Engineer: The target is a DUF6415 family natural product biosynthesis protein from Streptomyces.

Target sequence: MTVNASLPVDALTMRATTARLLADDAGPFSPSELDTLTLTLKGYLQLLVPEVEQAAAQPPDHDPTMTVPVACAVVAVAEARRKLDIPLRPGASAASAYARRLARSVDWLLTGLESLGGAQP

Starting minibinder: MSEEEKEEIIEELEEIIEELIEFAEKFKEILKKAKKALKKLSPKELEKFVKHIRFAIEMLKGIISELEDVIEEIEE

This is the structural model for those sequences.
């Protein structure tokens, strides 16, 4: 029986996806590619947001080195939730920029989860 | 671009700016308290603290990049 609530999400796959969008030589992407990337990234955010929020709300032991990652995680969660609610503006430039913003949130949430020890088993 | 669309963009820029300010203020408070905590940290704990500070700096840069991306969303 696997405890899937505490299993790490496949961080390498998620970061490979975000790197495609955030690299200096990224793109250009077709509209179909951006649609797919956007749906994928939104799915990643739906998985990550509750995990990071939970980890940030119950910081590990009385560890003063955790104040910074807790603060980062709170901001990252708030940003991700706000971005998920933004209606996409028309145009290829808008689609590309929105996907990069989602990718940035995925990277922030992954780092938050790693820094807070993940949802430790 | 309609006046309503212009207002929505300004509001989004304002929201991002407000989040940046809130994060920076929280980070400043953490650093003020860290002066005392640094005296008690082991070398390993100090390395971990510095790593977390570096990430917070990268997030600040990223929030600024959000502003650039919002501008790009409207430049088409």
């Amino acid at each position: 029986m696997t405890v899937n609530a505490s299993l790490p999400v496949d961080a390498l796959t998620m970061r490979a996806t975000t790197a495609r969008l955030l690299a200096d030589d990224a793109g250009p992407f077709s509209p179909s590619e951006l649609d797919t990337l956007t749906l994928t990234l939104k799915g990643y955010l739906q998985l990550l947001v509750p995990e990071v929020e939970q980890a940030a709300a119950q910081p590990p032991d009385h560890d003063p080195t955790m104040t910074v990652p807790v603060a980062c995680a709170v901001v990252a969660v708030a940003e991700a939730r706000r971005k998920l609610d933004i209606p996409l503006r028309p145009g290829a430039s808008a689609a590309s920029a929105y996907a990069r913003r989602l990718a940035r949130s995925v990277d922030w949430l992954l780092t938050g989860l790693e820094s807070l020890g993940g949802a430790q088993p | 671009m309609s006046e309503e669309e212009k207002e929505e963009i300004i509001e989004e820029l304002e929201e991002i700016i407000e989040e940046l300010i809130e994060f920076a203020e929280k980070f400043k408070e953490i650093l003020k308290k860290a002066k005392k905590a640094l005296k008690k940290l082991s070398p390993k704990e100090l390395e971990k603290f510095v790593k977390h500070i570096r990430f917070a700096i990268e997030m600040l840069k990223g929030i600024i990049s959000e502003l650039e991306d919002v501008i790009e969303e409207i430049e088409e």

Analyst: Every structure and change in binding discussed here is a computational prediction, unconfirmed by measurement.

Engineer: Is complex formation favoured or disfavoured by V70I, in the binder's second helix?

Analyst: Neither; predicted formation is unaffected. Valine only grazes the target's R101, and isoleucine brushes its R89 as well. The extra methylene finds little to pack against, and the starting sequence remains the working design.

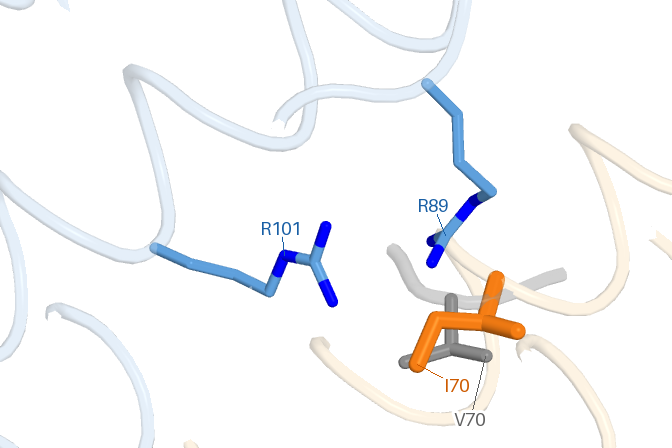
V70I beside target R89 and R101, with the old side chain in gray, the new one in orange and target residues in blue. Throughout, dashed lines are the polar contacts of just the one model drawn; a bond that most other predictions lack is treated as absent in the text.

Engineer: Does the variant with I16W in the first helix, plus F55S and I74E in the second, show enhanced affinity over the working design?

Analyst: No, predicted affinity is diminished. Tryptophan improves on isoleucine's faint contacts, hydrogen bonding to the target's E79 and lying against R82. But F55 rests on the target's C72, W108 and T111, whereas serine hardly reaches T111, and E74 loses a light touch on target R89. Removing the aromatic ring is a plausible cost, though the substitutions cannot be separated.

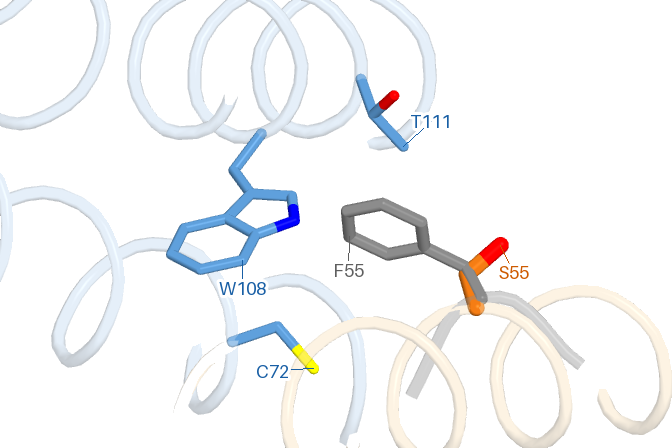
F55S with target C72, W108 and T111.

Engineer: Does E76S, at the binder's C-terminus, bring about stronger binding?

Analyst: No; modelled binding matches the working design. Both side chains sit against the target's S93, so this contact seems to need no charge. We keep glutamate.

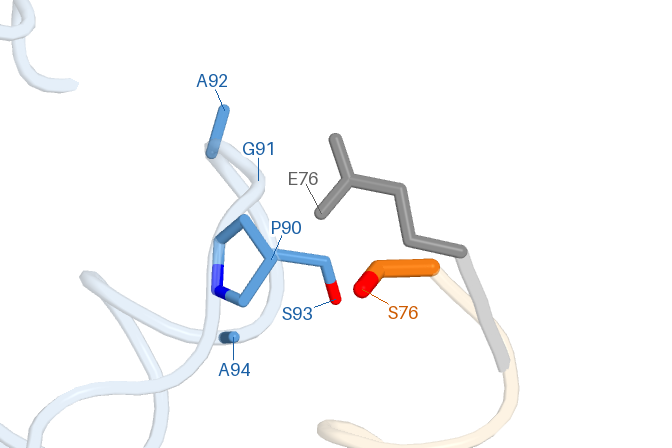
E76S near target residues P90 through A94.

Engineer: Do E12Y in the first helix and K48R in the second favour or disfavour the complex?

Analyst: The prediction disfavours it. E12 forms salt bridges with the target's R82 and R101. Tyrosine trades them for packing on I86 and R101 and a hydrogen bond to R101. R48 keeps lysine's salt bridge to target D63 but loses its contact with target T65. An acid may suit those arginines better, but either substitution could be responsible.

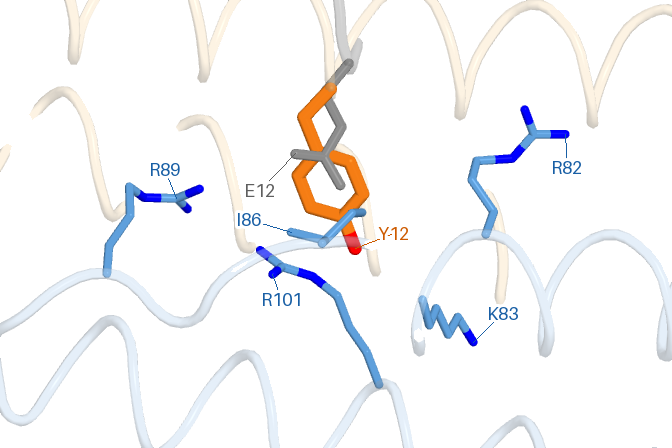
E12Y among target R82, K83, I86, R89 and R101.

Engineer: Is affinity enhanced by A37F in the first helix together with E72T in the second?

Analyst: No, computed affinity is comparable. Phenylalanine reaches the target's P64, where alanine has no lasting contact. Threonine gives up glutamate's salt bridge to target R100, its packing on A97 and its backbone hydrogen bond to S93. Gain and loss may cancel, or both may be minor. Neither substitution is kept.

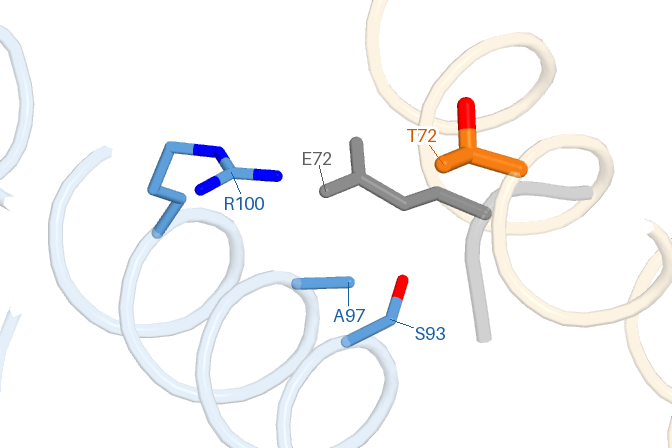
E72T with target S93, A97 and R100.

Engineer: Does E73K, near the end of the second helix, strengthen binding?

Analyst: No, predicted binding weakens sharply. Glutamate lies against the target's A94 and pairs with R101, while lysine merely skims S93. The likely problem is placing a positive charge near the target's R100 and R101.

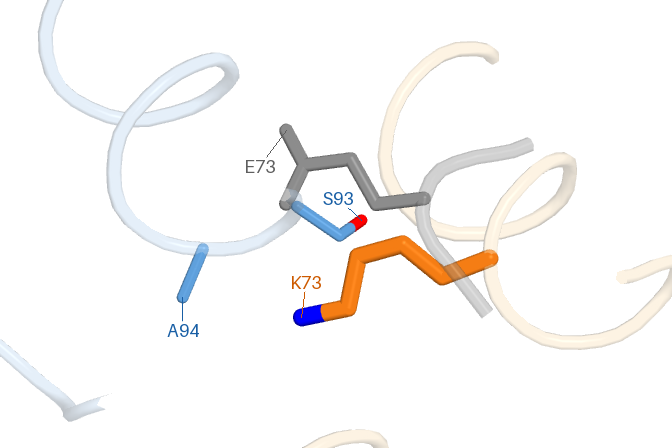
E73K by target S93 and A94, with the old binder overlaid on the new pose.

Engineer: Is formation favoured or disfavoured by H52N, I63R and S65T, all in the second helix?

Analyst: Disfavoured, in the prediction. Asparagine retains histidine's packing on the target's V68 and P69 and hydrogen bonds to the backbone of target T65. The binder's new threonine sits more firmly on target R104. R63 exchanges packing on target W108 for a salt bridge to E79, while the binder's E66 loses its bridges to R101 and R104. The added arginine may disturb that charge network, but it is not tested alone.

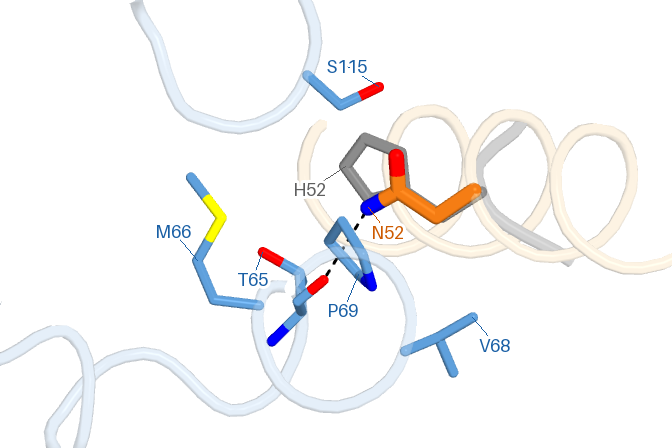
H52N with target T65, M66, V68, P69 and S115.

Engineer: Does the variant with F23E in the first helix and F55L show enhanced affinity?

Analyst: No, modelled affinity is diminished. F23 covers the target's C72 and V75, and glutamate keeps only V75. Leucine at 55 holds T111 but lets go of C72 and W108. Both rings thus leave the target's C72, which suggests this nonpolar surface needs broad hydrophobic cover.

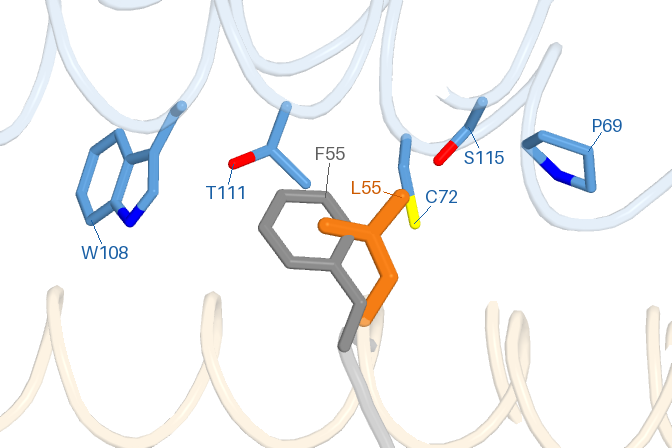
F55L with target P69, C72, W108, T111 and S115.

Engineer: Does F49Y, early in the second helix, bring about stronger binding?

Analyst: No; predicted binding matches the working design. Tyrosine keeps phenylalanine's contact with the target's T65 and adds V68. The hydroxyl appears tolerated without offering an advantage, so F49 stays.

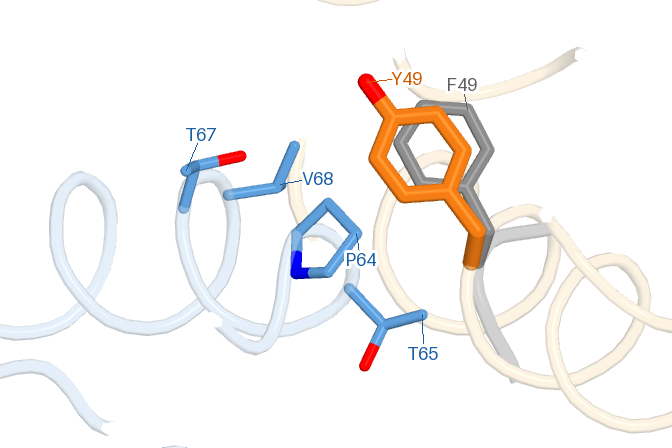
F49Y beside target P64, T65, T67 and V68.

Engineer: Does I74Q favour or disfavour the complex?

Analyst: It is predicted to disfavour it. Isoleucine only brushes the target's R89, and glutamine makes no steady contact. So small a local change does not explain the result. The binder's E12 and E15 also lose contacts with target R82, so I74 may help position the helices. That would fit the earlier variant containing I74E.

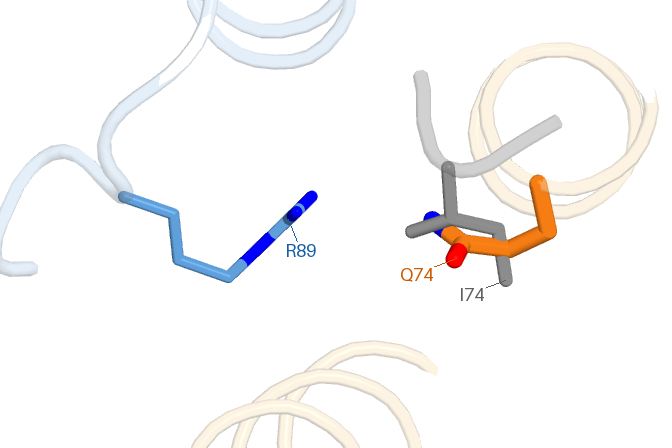
I74Q near target R89, with the old binder superimposed on the new pose.

Engineer: Is affinity enhanced by combining E12A, I16M and F55L?

Analyst: No, computed affinity is diminished. Methionine packs against the target's R101 more fully than isoleucine. However, alanine cannot form E12's salt bridges to R82 and R101, and leucine again leaves target C72 and W108. Either loss could account for the decline.

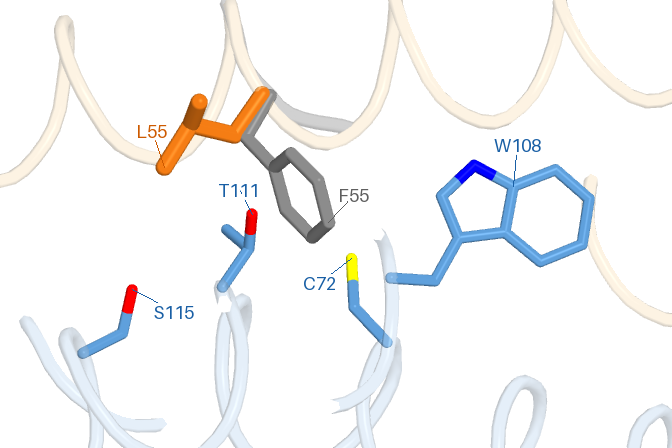
F55L with target C72, W108, T111 and S115.

Engineer: Do F55I, A56Q and E66D, all in the second helix, bring about stronger binding?

Analyst: No, predicted binding weakens greatly. Of the ring's target partners, isoleucine retains only T111. Glutamine presses a larger, polar group against the target's V68 and C72, which alanine scarcely meets. Aspartate preserves glutamate's salt bridges to target K83, R101 and R104. The contacts point toward positions 55 and 56, though neither is isolated.

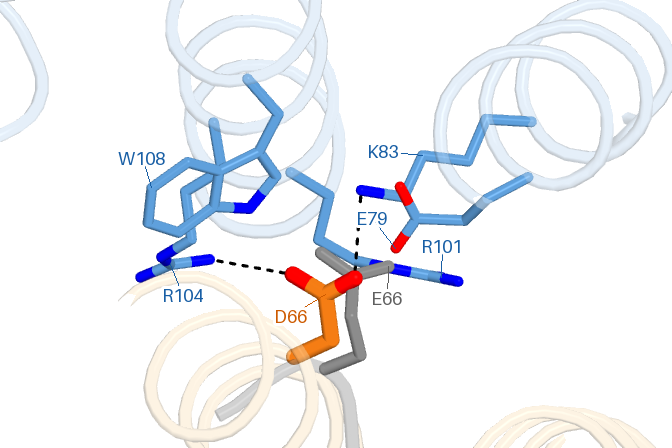
E66D among target E79, K83, R101, R104 and W108.

Engineer: Is complex formation favoured or disfavoured by H52D?

Analyst: Favoured, according to the prediction. Aspartate keeps histidine's packing on the target's V68 and P69 and adds a hydrogen bond to S115. The binder's K48 also bonds to the backbone of S115, and its F55 gains target G112. A short acceptor seems to secure this edge of the site. The earlier asparagine bonded elsewhere and came with other substitutions, so it is no clean test of charge. H52D enters the working design.

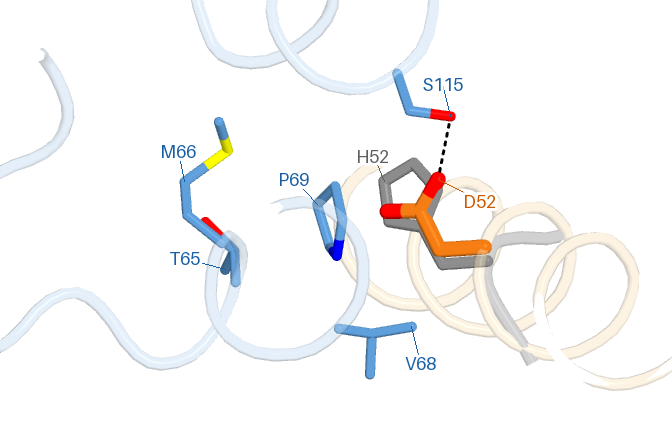
H52D with target T65, M66, V68, P69 and S115.

Engineer: Does adding A34K in the first helix, with I63L and E66D, enhance affinity over this working design?

Analyst: Yes, predicted affinity is enhanced. Where alanine has no steady partner, lysine hydrogen bonds to the backbone of the target's P64 and rests on T67. Leucine keeps target W108 and also meets E79. D66 retains the salt bridges to K83, R101 and R104, with less packing than glutamate. The gain may come from the new contacts, but credit belongs to the group. E66D is evidently compatible with improvement, and all three carry forward.

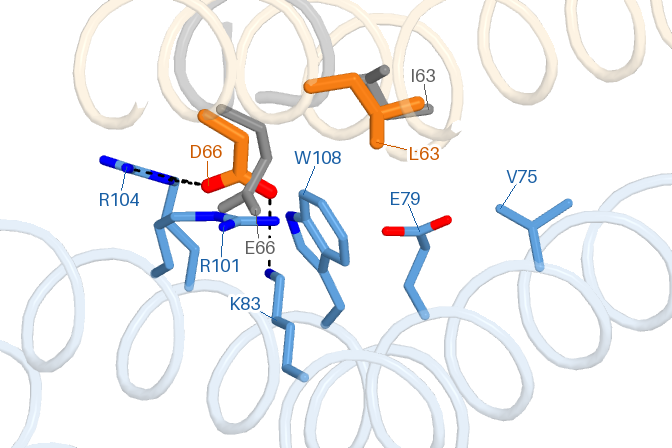
E66D and I63L with target V75, E79, K83, R101, R104 and W108.

Engineer: Does M59D in the second helix, with the reversal D66E, bring about stronger binding?

Analyst: No, modelled binding weakens greatly. Methionine nestles among the target's C72, V75, A76 and W108, while aspartate only grazes C72 and W108. The binder's F55 also loses C72, and its D52 loses S115. E66 keeps the same salt bridges and was present in earlier working designs, so the likelier cause is a short, charged side chain in a hydrophobic patch.

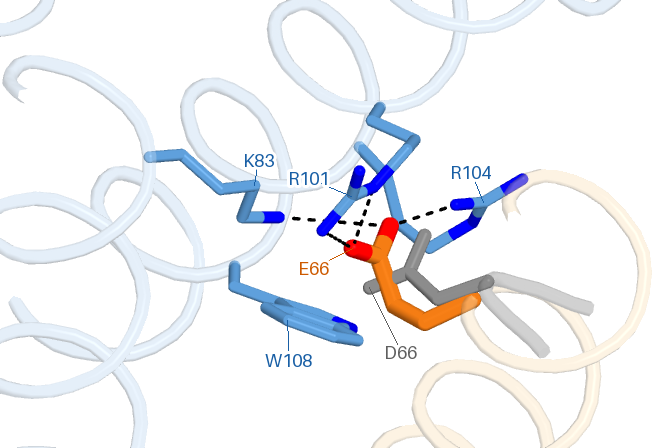
D66E with target K83, R101, R104 and W108.

Engineer: Is the complex favoured or disfavoured by E8G, early in the first helix?

Analyst: Neither; computed formation is unaffected. Neither residue holds a steady target contact in this comparison. Glycine generally destabilises helices, but no penalty shows here. E8 stays.

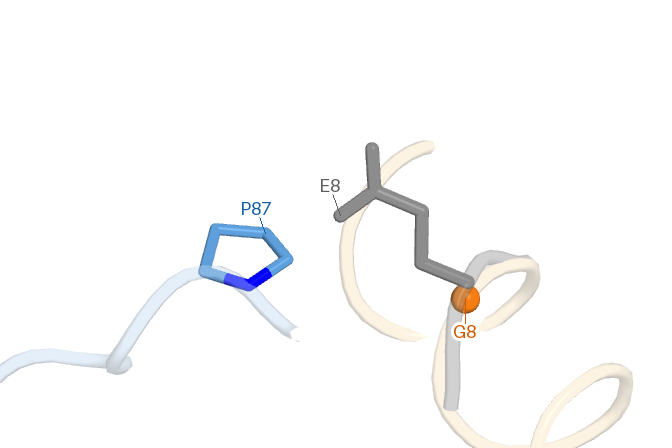
E8G near target P87.

Engineer: Does the variant with E19T in the first helix and E73L show enhanced affinity?

Analyst: Yes, enhanced in the prediction. E19 packs on the target's V75 and E79, putting like charges close together. Threonine replaces that with a hydrogen bond to E79. In the working design, E73 only rests on target A94, and leucine covers S93 as well. Relieved repulsion and added packing could both contribute. Position 73 apparently needs no acid, which suggests that lysine's positive charge was the earlier problem. Both substitutions are kept.

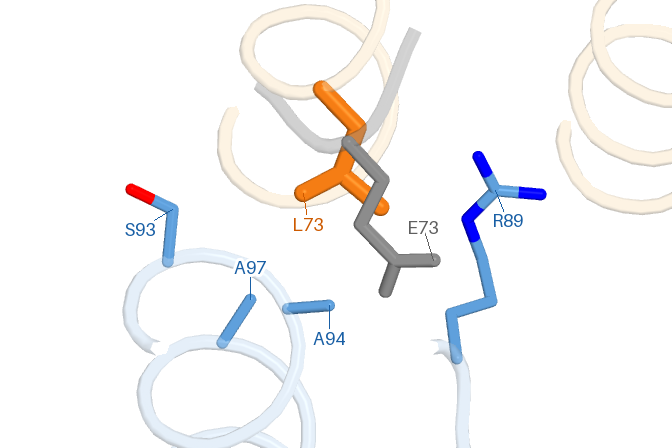
E73L with target R89, S93, A94 and A97.

Engineer: Does S65Q bring about stronger binding?

Analyst: No; predicted binding matches the working design. Serine already sits against the target's R104, and the longer glutamine does the same without forming a new polar bond. Serine remains.

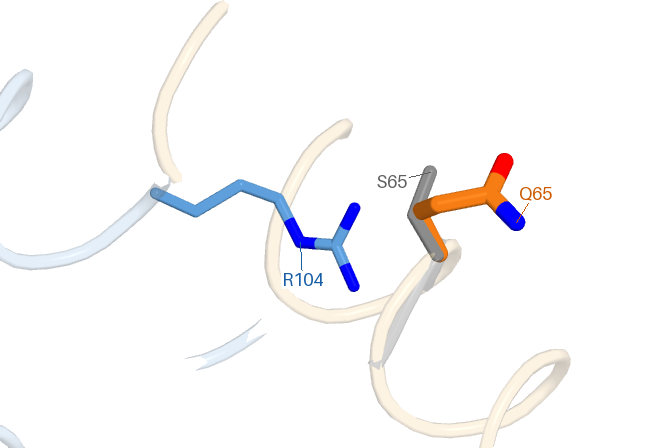
S65Q beside target R104.

Engineer: Which design comes out best overall?

Analyst: The one carrying E19T, A34K, H52D, I63L, E66D and E73L. It is predicted to bind far better than the start, with a confidently modelled interface.

Final sequence: MSEEEKEEIIEELEEIIETLIEFAEKFKEILKKKKKALKKLSPKELEKFVKDIRFAIEMLKGLISDLEDVIELIEE

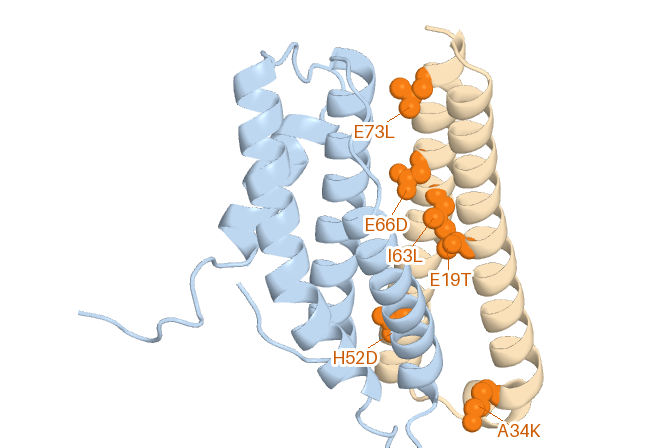
The whole final complex, with the target in pale blue, the binder in pale orange and side chains that differ from the start as orange spheres.

Engineer: What does this target want from a binder?

Analyst: The predictions favour a hydrophobic centre, with binder F23, F55, M59 and L63 covering the target's C72, V75, A76 and W108. Every variant that replaces F23, F55 or M59 fares worse, although each carries other substitutions too.

Beside that centre, they favour acids at binder positions 12, 66 and 69, facing the target's R82, K83, R100, R101 and R104. Position 69 is never varied, so its role rests on contacts alone. The clearest single gain is aspartate at 52, bonding to target S115. A neutral hydrogen-bonding residue at 19 suits target E79, and leucine at 73 suits S93 and A94, though those two are only tested together. K34 belongs to an improving group, but its contacts do not persist in the final model.

Binder positions 8, 49, 65, 70 and 76 tolerate the substitutions tried without predicted benefit. The predictions argue against a positive charge at 73, a polar replacement for I74, and small or charged side chains in the hydrophobic centre.